# Redesigning a nanobody against an IS110-like transposase domain

The target is a Bacillales protein containing a transposase IS110-like N-terminal domain, and the sequence here may be only part of it. The site combines a stretch of strand with a neighboring helix that carries aromatic and charged side chains.

Target sequence: MKLFVGIDVSSKDLNVCIMNHEGDTLQSFTATNSPDGAGFIRDRVLHFSDQYGVKEIQIGMESTSVYSSSGHVFS

Starting nanobody: QVQLVESGGGLVQAGGSLRLSCAASGSISSIYDMGWYRQAPGKQRELVAAILSSGGTAYADSVKGRFTLSRDNAKNTVYLQMNSLKPEDTAVYYCNVIDNDDYWGQGTQVTVSS

Backbone model:
């Protein structure tokens, strides 16, 4: 039903793990911390969303913030 | 007509290195986001590394720190430097424009023996 995206943010890198609702990792990668790296992450998430027919995506960032699935998730 | 030609594969011992080349016709490699993919027997083809037209990079975590992607715009060529190779890296490696499902080259075989 949902796709979960964990992002660990550093000054230079975005460490990304895309998981299904069962906790299985679909892809794990590291991208440049930049607007085009963020765009690449978006495109990868949409790819898996289309592949699995998922309509809801939750993004958790691990630096200093915790985002709730109950309406504090952006997009 | 777009052509992407992969080369540089071979048989190498574990811990060894190979450098793959992706020669593109025209300026495709500087205009588009480019990626290296690999497919092992019985497995799905997976994205290994990407170099974005704006210069950013992304690496699958299984290869981060071992593989380095670079681009030579003057030669319209993208390179994948593969170090510290493991038997798990054995696959046919393909170069492509990101999200281009209409074209796949022959690929280049990489075989890493223990």
């Amino acid at each position: 039903m949902k796709l979960f995206v964990g992002i660990d943010v550093s000054s230079k890198d975005l460490n990304v793990c895309i998981m299904n609702h069962e906790g299985d990792t679909l892809q794990s990668f590291t991208a440049t911390n930049s607007p085009d790296g963020a765009g690449f992450i978006r495109d990868r998430v949409l790819h898996f969303s289309d592949q699995y027919g998922v309509k809801e995506i939750q993004i958790g960032m691990e630096s200093t913030s915790v985002y709730s699935s109950s309406g504090h998730v952006f997009s | 007509q777009v052509q992407l030609v992969e080369s540089g594969g071979g048989l190498v011992q574990a811990g060894g290195s190979l450098r793959l080349s992706c020669a593109a016709s025209g300026s495709i490699s500087s205009i588009y986001d480019m990626g290296w993919y690999r497919q092992a027997p019985g497995k799905q083809r997976e994205l290994v590394a990407a170099i974005l037209s704006s210069g950013g990079t992304a690496y699958a975590d299984s290869v981060k720190g071992r593989f380095t992607l670079s681009r030579d715009n003057a030669k319209n060529t993208v390179y994948l430097q593969m170090n510290s190779l493991k038997p798990e890296d054995t696959a046919v490696y393909y170069c492509n424009v990101i999200d281009n499902d209409d074209y796949w080259g022959q690929g280049t075989q990489v075989t890493v023996s223990s």

Residues are numbered sequentially along each chain, not by an antibody scheme, and all substitutions are in the nanobody. Every structure and change in binding described here is a prediction rather than a measurement.

## Round 1: A58Y

Q: What does A58Y do in CDR2, the second of the nanobody's three recognition loops?

A: The modelled interaction gets weaker, so alanine stays. A58 rests against target A31 and F40, where strand meets helix. The variant cannot be placed reliably, perhaps because a tyrosine ring does not fit there.

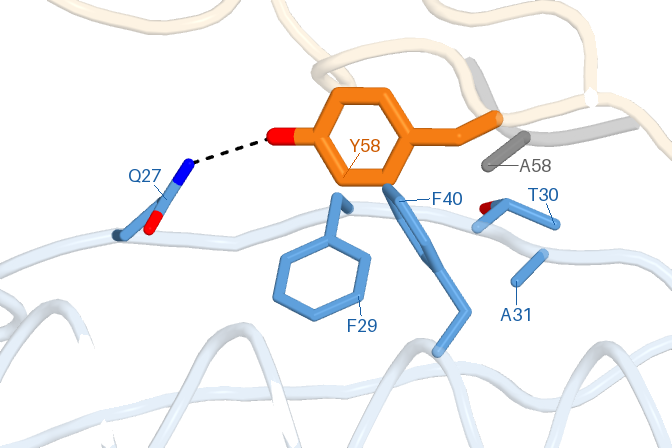
A58Y near target F29, A31 and F40, with the old side chain gray, the new one orange and target residues blue. The close-ups each come from a single predicted structure, whose polar contacts are dashed; only those that persist from model to model count as bonds in the text.

## Round 2: Y59V

Q: How does Y59V fare, one position along?

A: It ranks higher and is carried forward. Both residues make the same backbone-to-backbone hydrogen bond with target T30, while the nanobody's framework residue L47 loses contact with target F40. These contacts do not explain the gain.

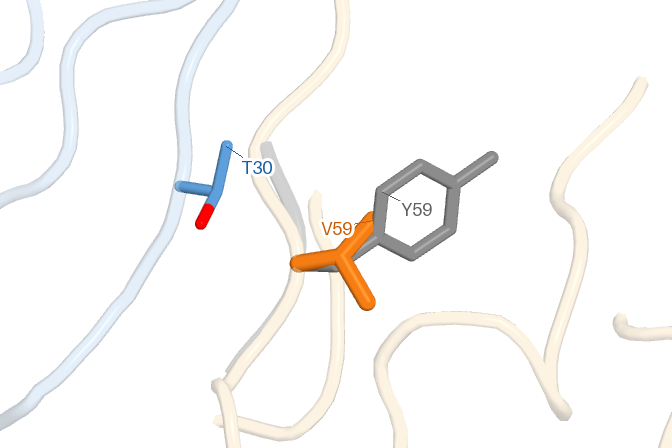
Y59V beside target T30.

## Round 3: V59S/D99Y

Q: What happens with V59S/D99Y, which changes both CDR2 and CDR3?

A: The ranking is about the same, and neither is kept. Serine preserves the backbone bond to target T30, but Y99 gives up a salt bridge to target R44. New contacts, including nanobody L47 against target F29 and F40, may offset that loss.

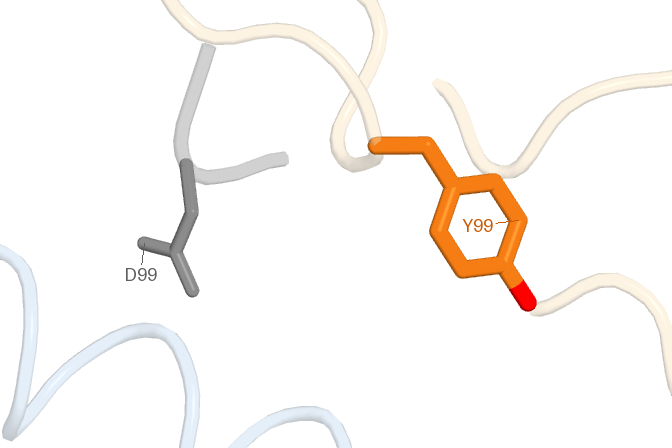
D99Y, with the old binder laid onto the new pose and no target residue close enough to draw.

## Round 4: S54L

Q: What comes of S54L, a polar-to-hydrophobic swap in CDR2?

A: The modelled interaction gets much stronger, making this the best design so far. Serine hydrogen-bonds to target D36. Leucine lies against that aspartate and bonds to it through the backbone, as nanobody G55 and G56 now do too. Nanobody L47 also regains target F40.

A run of backbone amides is a good partner for a carboxylate, so the gain plausibly comes from the loop settling around D36.

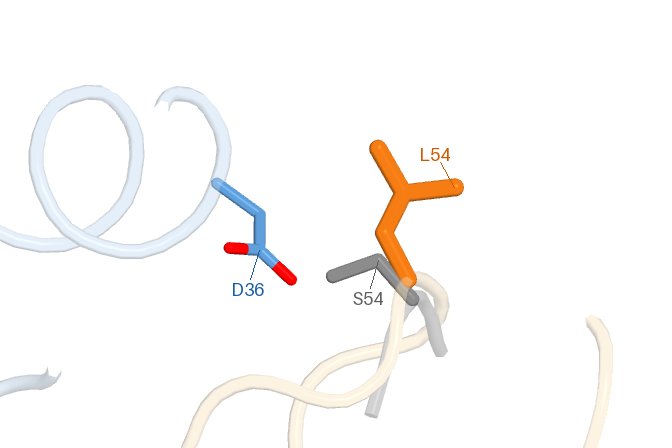
S54L beside target D36.

## Round 5: L52G/V59Y

Q: How does CDR2 respond to L52G/V59Y?

A: The pair is computed to be favorable, and both are kept. Glycine gives up most of leucine's contact with target D36 and F40, while the restored Y59 keeps the backbone bond to target T30.

Elsewhere, nanobody L47 trades target F40 for a backbone bond to target Q27. In CDR3, I98 meets target D43, and D99 loses target R44 and H47. The nanobody may be seating itself differently, but neither substitution can be credited alone.

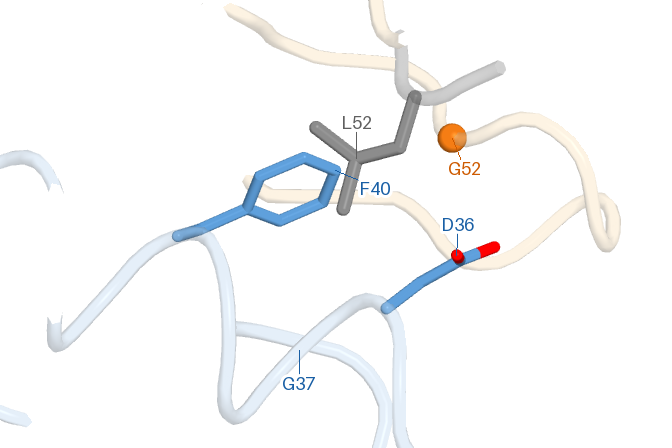
L52G near target D36, G37 and F40.

## Round 6: I98L

Q: Does I98L, which moves a side-chain branch in CDR3, matter?

A: The prediction hardly moves, so I98 stays. Leucine still touches target D43 and also reaches target F40, an extra hydrophobic contact that brings no evident benefit.

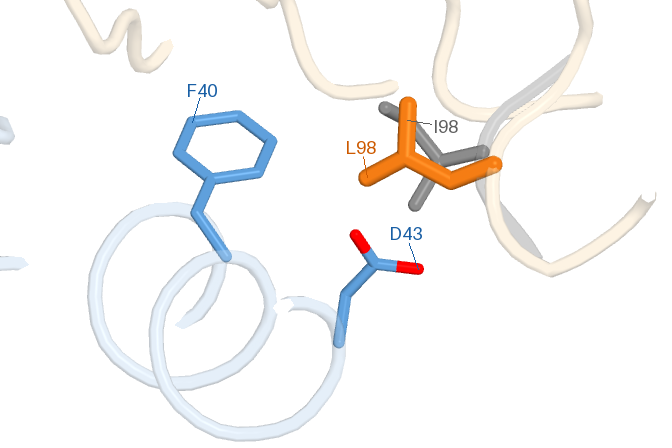
I98L with target F40 and D43.

## Round 7: D33G

Q: What is the effect of D33G in CDR1?

A: It ranks about level and is set aside. Nanobody D33 sits near the similarly charged target D36, whereas glycine makes no lasting contact. Any repulsion may be mild, or its relief may be balanced by losing the side chain.

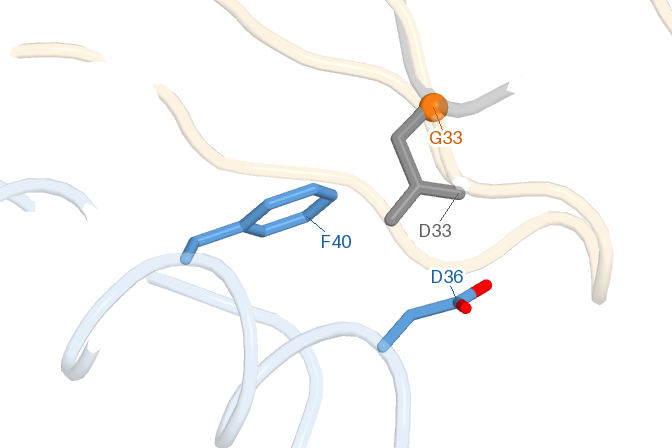
D33G near target D36 and F40.

## Round 8: G56L/D99G

Q: What follows from G56L/D99G, taking a glycine out of CDR2 and putting one into CDR3?

A: The variant ranks far lower and is dropped. Beforehand, G56 bonds through its backbone to target D36, and D99 does likewise to target D43 despite their shared charge. Afterward, no dependable pose emerges. Leucine could disrupt the loop around D36, though this round cannot separate the two substitutions.

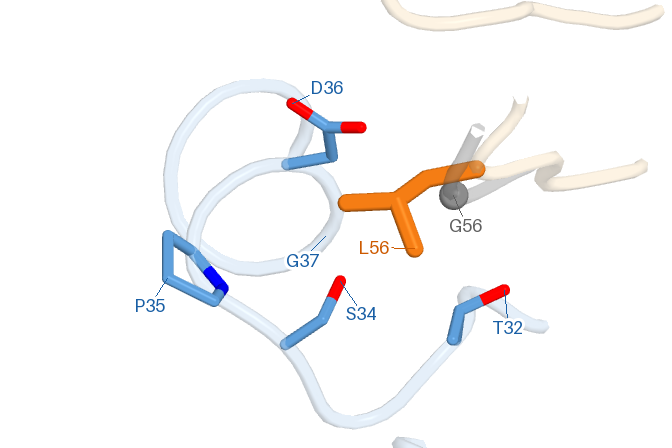
G56L laid onto the earlier design's pose, near target T32, S34 and D36.

## Round 9: G52L/A58D

Q: Where does the CDR2 pair G52L/A58D land?

A: It is computed to be highly unfavorable and is discarded. G52 only grazes target D36 and F40, and A58 nestles against target A31 and F40. The variant's placement is uncertain, but restored bulk at 52 or a charge in the nonpolar surroundings of 58 could be responsible.

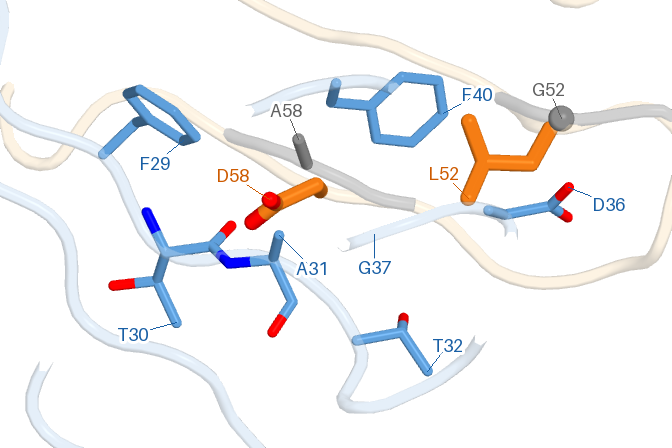
G52L/A58D laid onto the earlier design's pose, near target A31, D36 and F40.

## Round 10: I98F

Q: What does an aromatic ring do in CDR3, with I98F?

A: The modelled interaction is essentially unchanged, and I98 remains. Phenylalanine loses isoleucine's contact with target D43, while nanobody D99 loses both its bond and its like-charge encounter with that residue. Framework Y37 and L47 pick up target R44 and F29, respectively, so the changes may cancel.

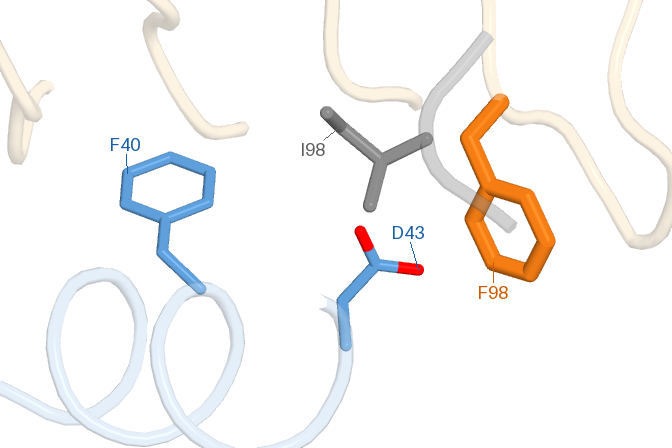
I98F near target F40 and D43.

## Round 11: D99G/D101E

Q: How does D99G/D101E, altering two CDR3 acids, play out?

A: The modelled interaction gets stronger, and both substitutions join the best design so far. G99 keeps the backbone bond to target D43 without putting a negative charge beside it. Where D101 only brushes target H47, the longer E101 lies against it, hydrogen-bonds to it and forms a salt bridge with target R44, although it also approaches D43.

Either change could contribute. Since D99G is tolerated here, G56L becomes the likelier culprit in round 8.

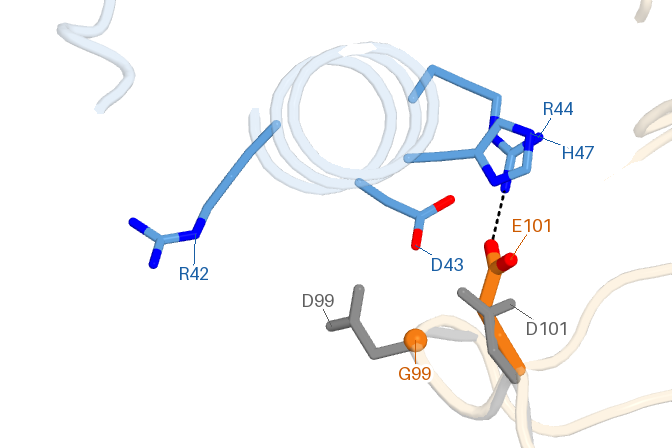
D99G/D101E with target D43, R44 and H47.

## Round 12: A58D

Q: What does A58D do by itself?

A: It ranks far lower, so A58 stays. Alanine's fit against target A31 and F40 gives way to a complex that cannot be modelled with confidence. A carboxylate there would probably have to shed water with no charged partner to compensate. Together with A58Y, this suggests a tight, nonpolar space.

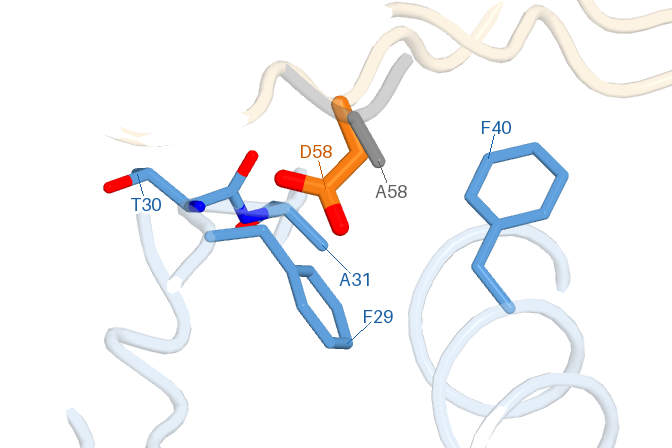
A58D laid onto the earlier design's pose, near target F29, A31 and F40.

## Round 13: G56S/T57P

Q: How do the adjacent CDR2 substitutions G56S/T57P fare?

A: They are computed to be unfavorable and are not kept. S56 retains the backbone bond to target D36, touches target T32 and adds a hydrogen bond to target S34. P57 preserves threonine's backbone bonds to T32. The contacts do not account for the drop, though loop strain might.

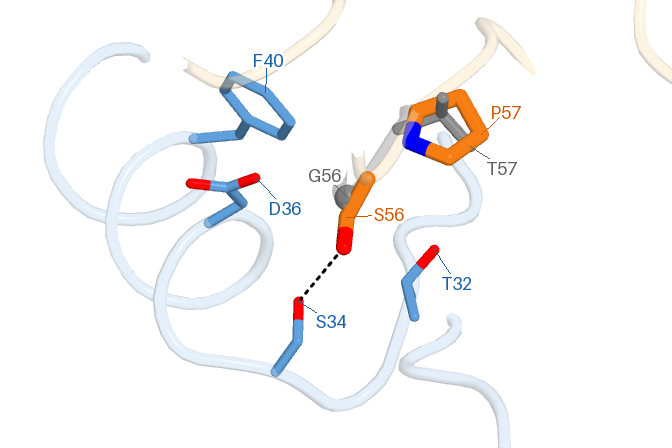
G56S/T57P with target T32, S34 and D36.

## Round 14: G56N

Q: And G56N, with no accompanying substitution?

A: The modelled interaction gets much weaker, and glycine stays. G56 bonds through its backbone to target D36, whereas the asparagine variant has no trustworthy pose. All three variants replacing G56 rank lower, suggesting that this turn needs glycine's small size or backbone freedom.

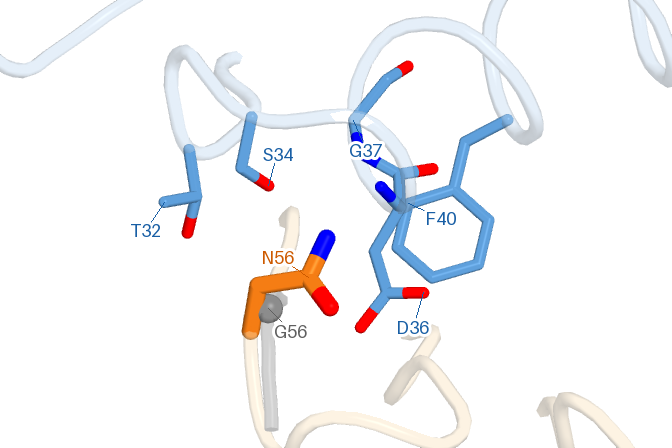
G56N laid onto the earlier design's pose, near target T32, S34 and D36.

## Round 15: L54N/A58D

Q: What happens when L54N/A58D makes CDR2 more polar?

A: The design ranks far lower and is dropped. With no reliable pose, the fate of L54's contacts with target D36, and A58's with target A31 and F40, is unknown. A58D alone causes a large fall, so this says little about asparagine at 54.

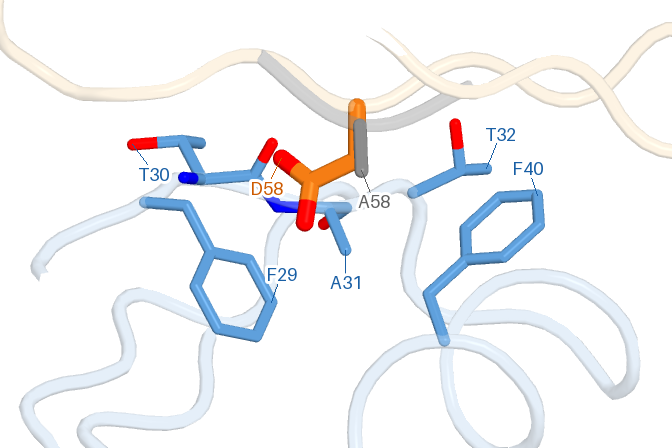
A58D laid onto the earlier design's pose, near target A31, T32 and F40.

## Round 16: S53Q/G99A

Q: Does S53Q/G99A, enlarging one residue each in CDR2 and CDR3, change things?

A: The pair is computed to be roughly neutral and is not adopted. Like serine, Q53 only skims target D36, and A99 keeps the backbone bond to target D43. Both positions appear to have some room.

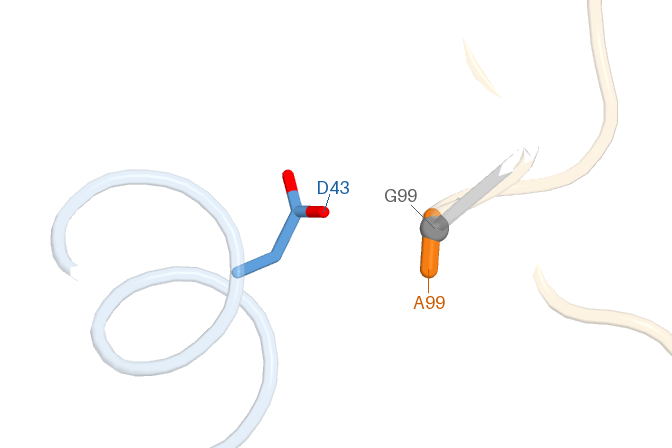
G99A beside target D43.

## Round 17: G52K/T57Y

Q: What results from G52K/T57Y, adding a positive charge and a ring to CDR2?

A: The modelled interaction gets far weaker, and neither is kept. Unlike glycine, K52 presses against target D36, G39 and F40 and forms a salt bridge with target D43. Y57 keeps the backbone bonds to target T32 and also leans on it.

However, nanobody G99 loses its bond to D43. The added bulk may displace CDR3, costing more than the new contacts return.

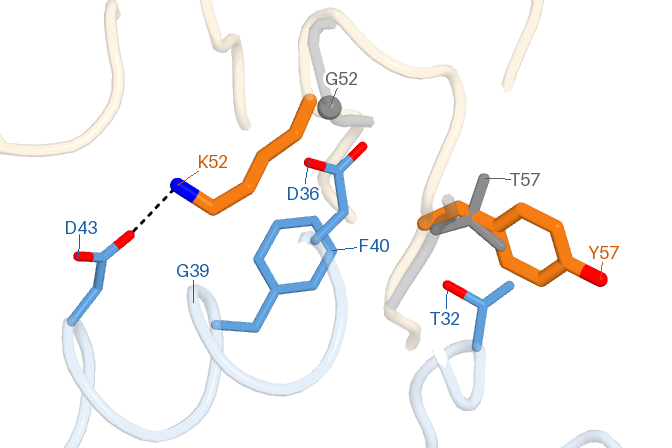
G52K/T57Y with target T32, D36, F40 and D43.

## Round 18: G55H/Y59N

Q: How does G55H/Y59N in CDR2 compare?

A: It ranks lower and is left behind. H55 still bonds through its backbone to target D36, and N59 to target T30, so the contacts offer no explanation. Losing a flexible glycine is one possible cost.

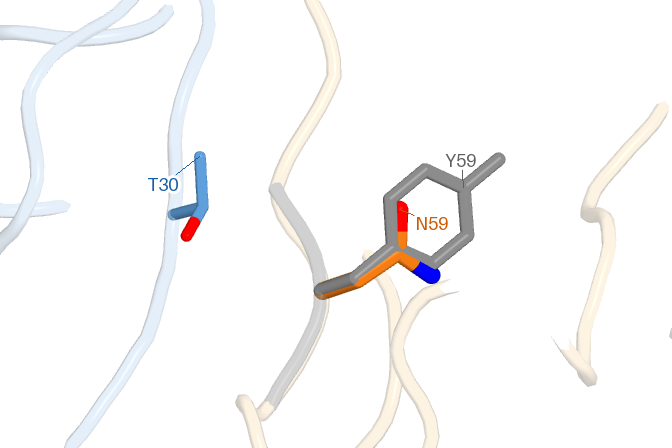
Y59N beside target T30.

## Round 19: A50I

Q: What does A50I, a larger hydrophobic residue in CDR2, bring?

A: The substitution is computed to be strongly unfavorable, so A50 stays. Both side chains rest on target F40, but with isoleucine, nanobody G99 loses its backbone bond to target D43. As in round 17, extra bulk near F40 may push CDR3 off the helix.

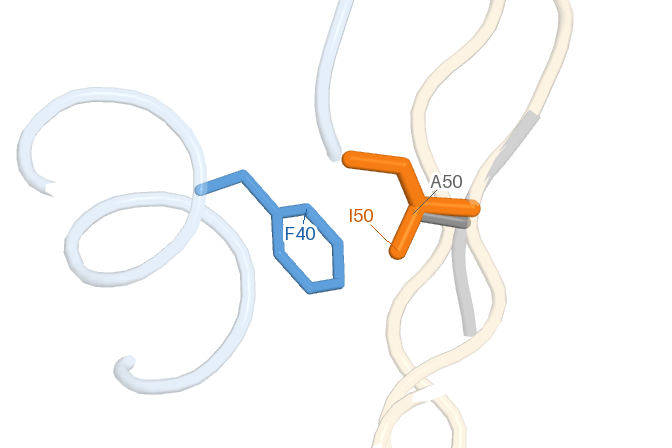
A50I beside target F40.

## The resulting design: L52G/S54L/D99G/D101E

The overall best is the design from round 11, which ranks far higher than the start and has a confidently predicted interface. Position 59 ends as its original tyrosine.

Final sequence: QVQLVESGGGLVQAGGSLRLSCAASGSISSIYDMGWYRQAPGKQRELVAAIGSLGGTAYADSVKGRFTLSRDNAKNTVYLQMNSLKPEDTAVYYCNVIGNEDYWGQGTQVTVSS

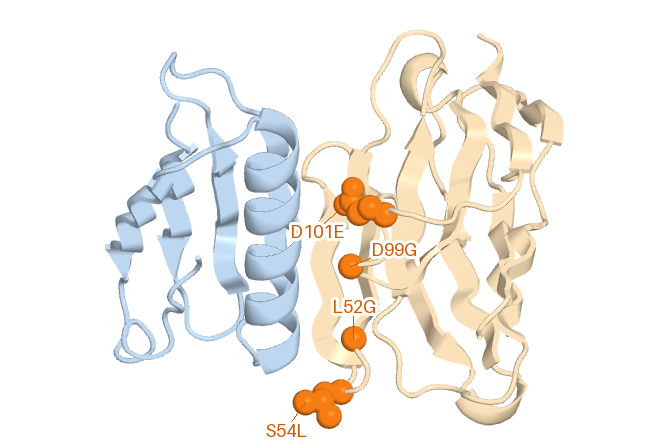
The final complex, with the target pale blue, the nanobody pale orange and side chains that differ from the start as orange spheres.

## What this target wants from a binder

The predictions favor backbone pairing along the target strand: nanobody T57, Y59 and D61 meet target T32, T30 and S28, respectively. The polar framework side chains of D61 and K64 add further hydrogen bonds.

Around target D36, they favor leucine at nanobody position 54 followed by glycines at 55 and 56, all bonding through the backbone. Against target F40, they favor small side chains: alanine at nanobody 50 and 58, and glycine at 52, though 52 is only ever changed alongside another position.

Farther along the helix, the favored CDR3 combines a small, uncharged residue at 99, bonding to target D43, with a glutamate at 101 that reaches target R44 and H47. Nanobody positions 33, 53 and 98 tolerate the substitutions tried.

The predictions argue against bulk or negative charge at nanobody 58, replacing G56, and crowding target F40, even when a larger side chain adds contacts.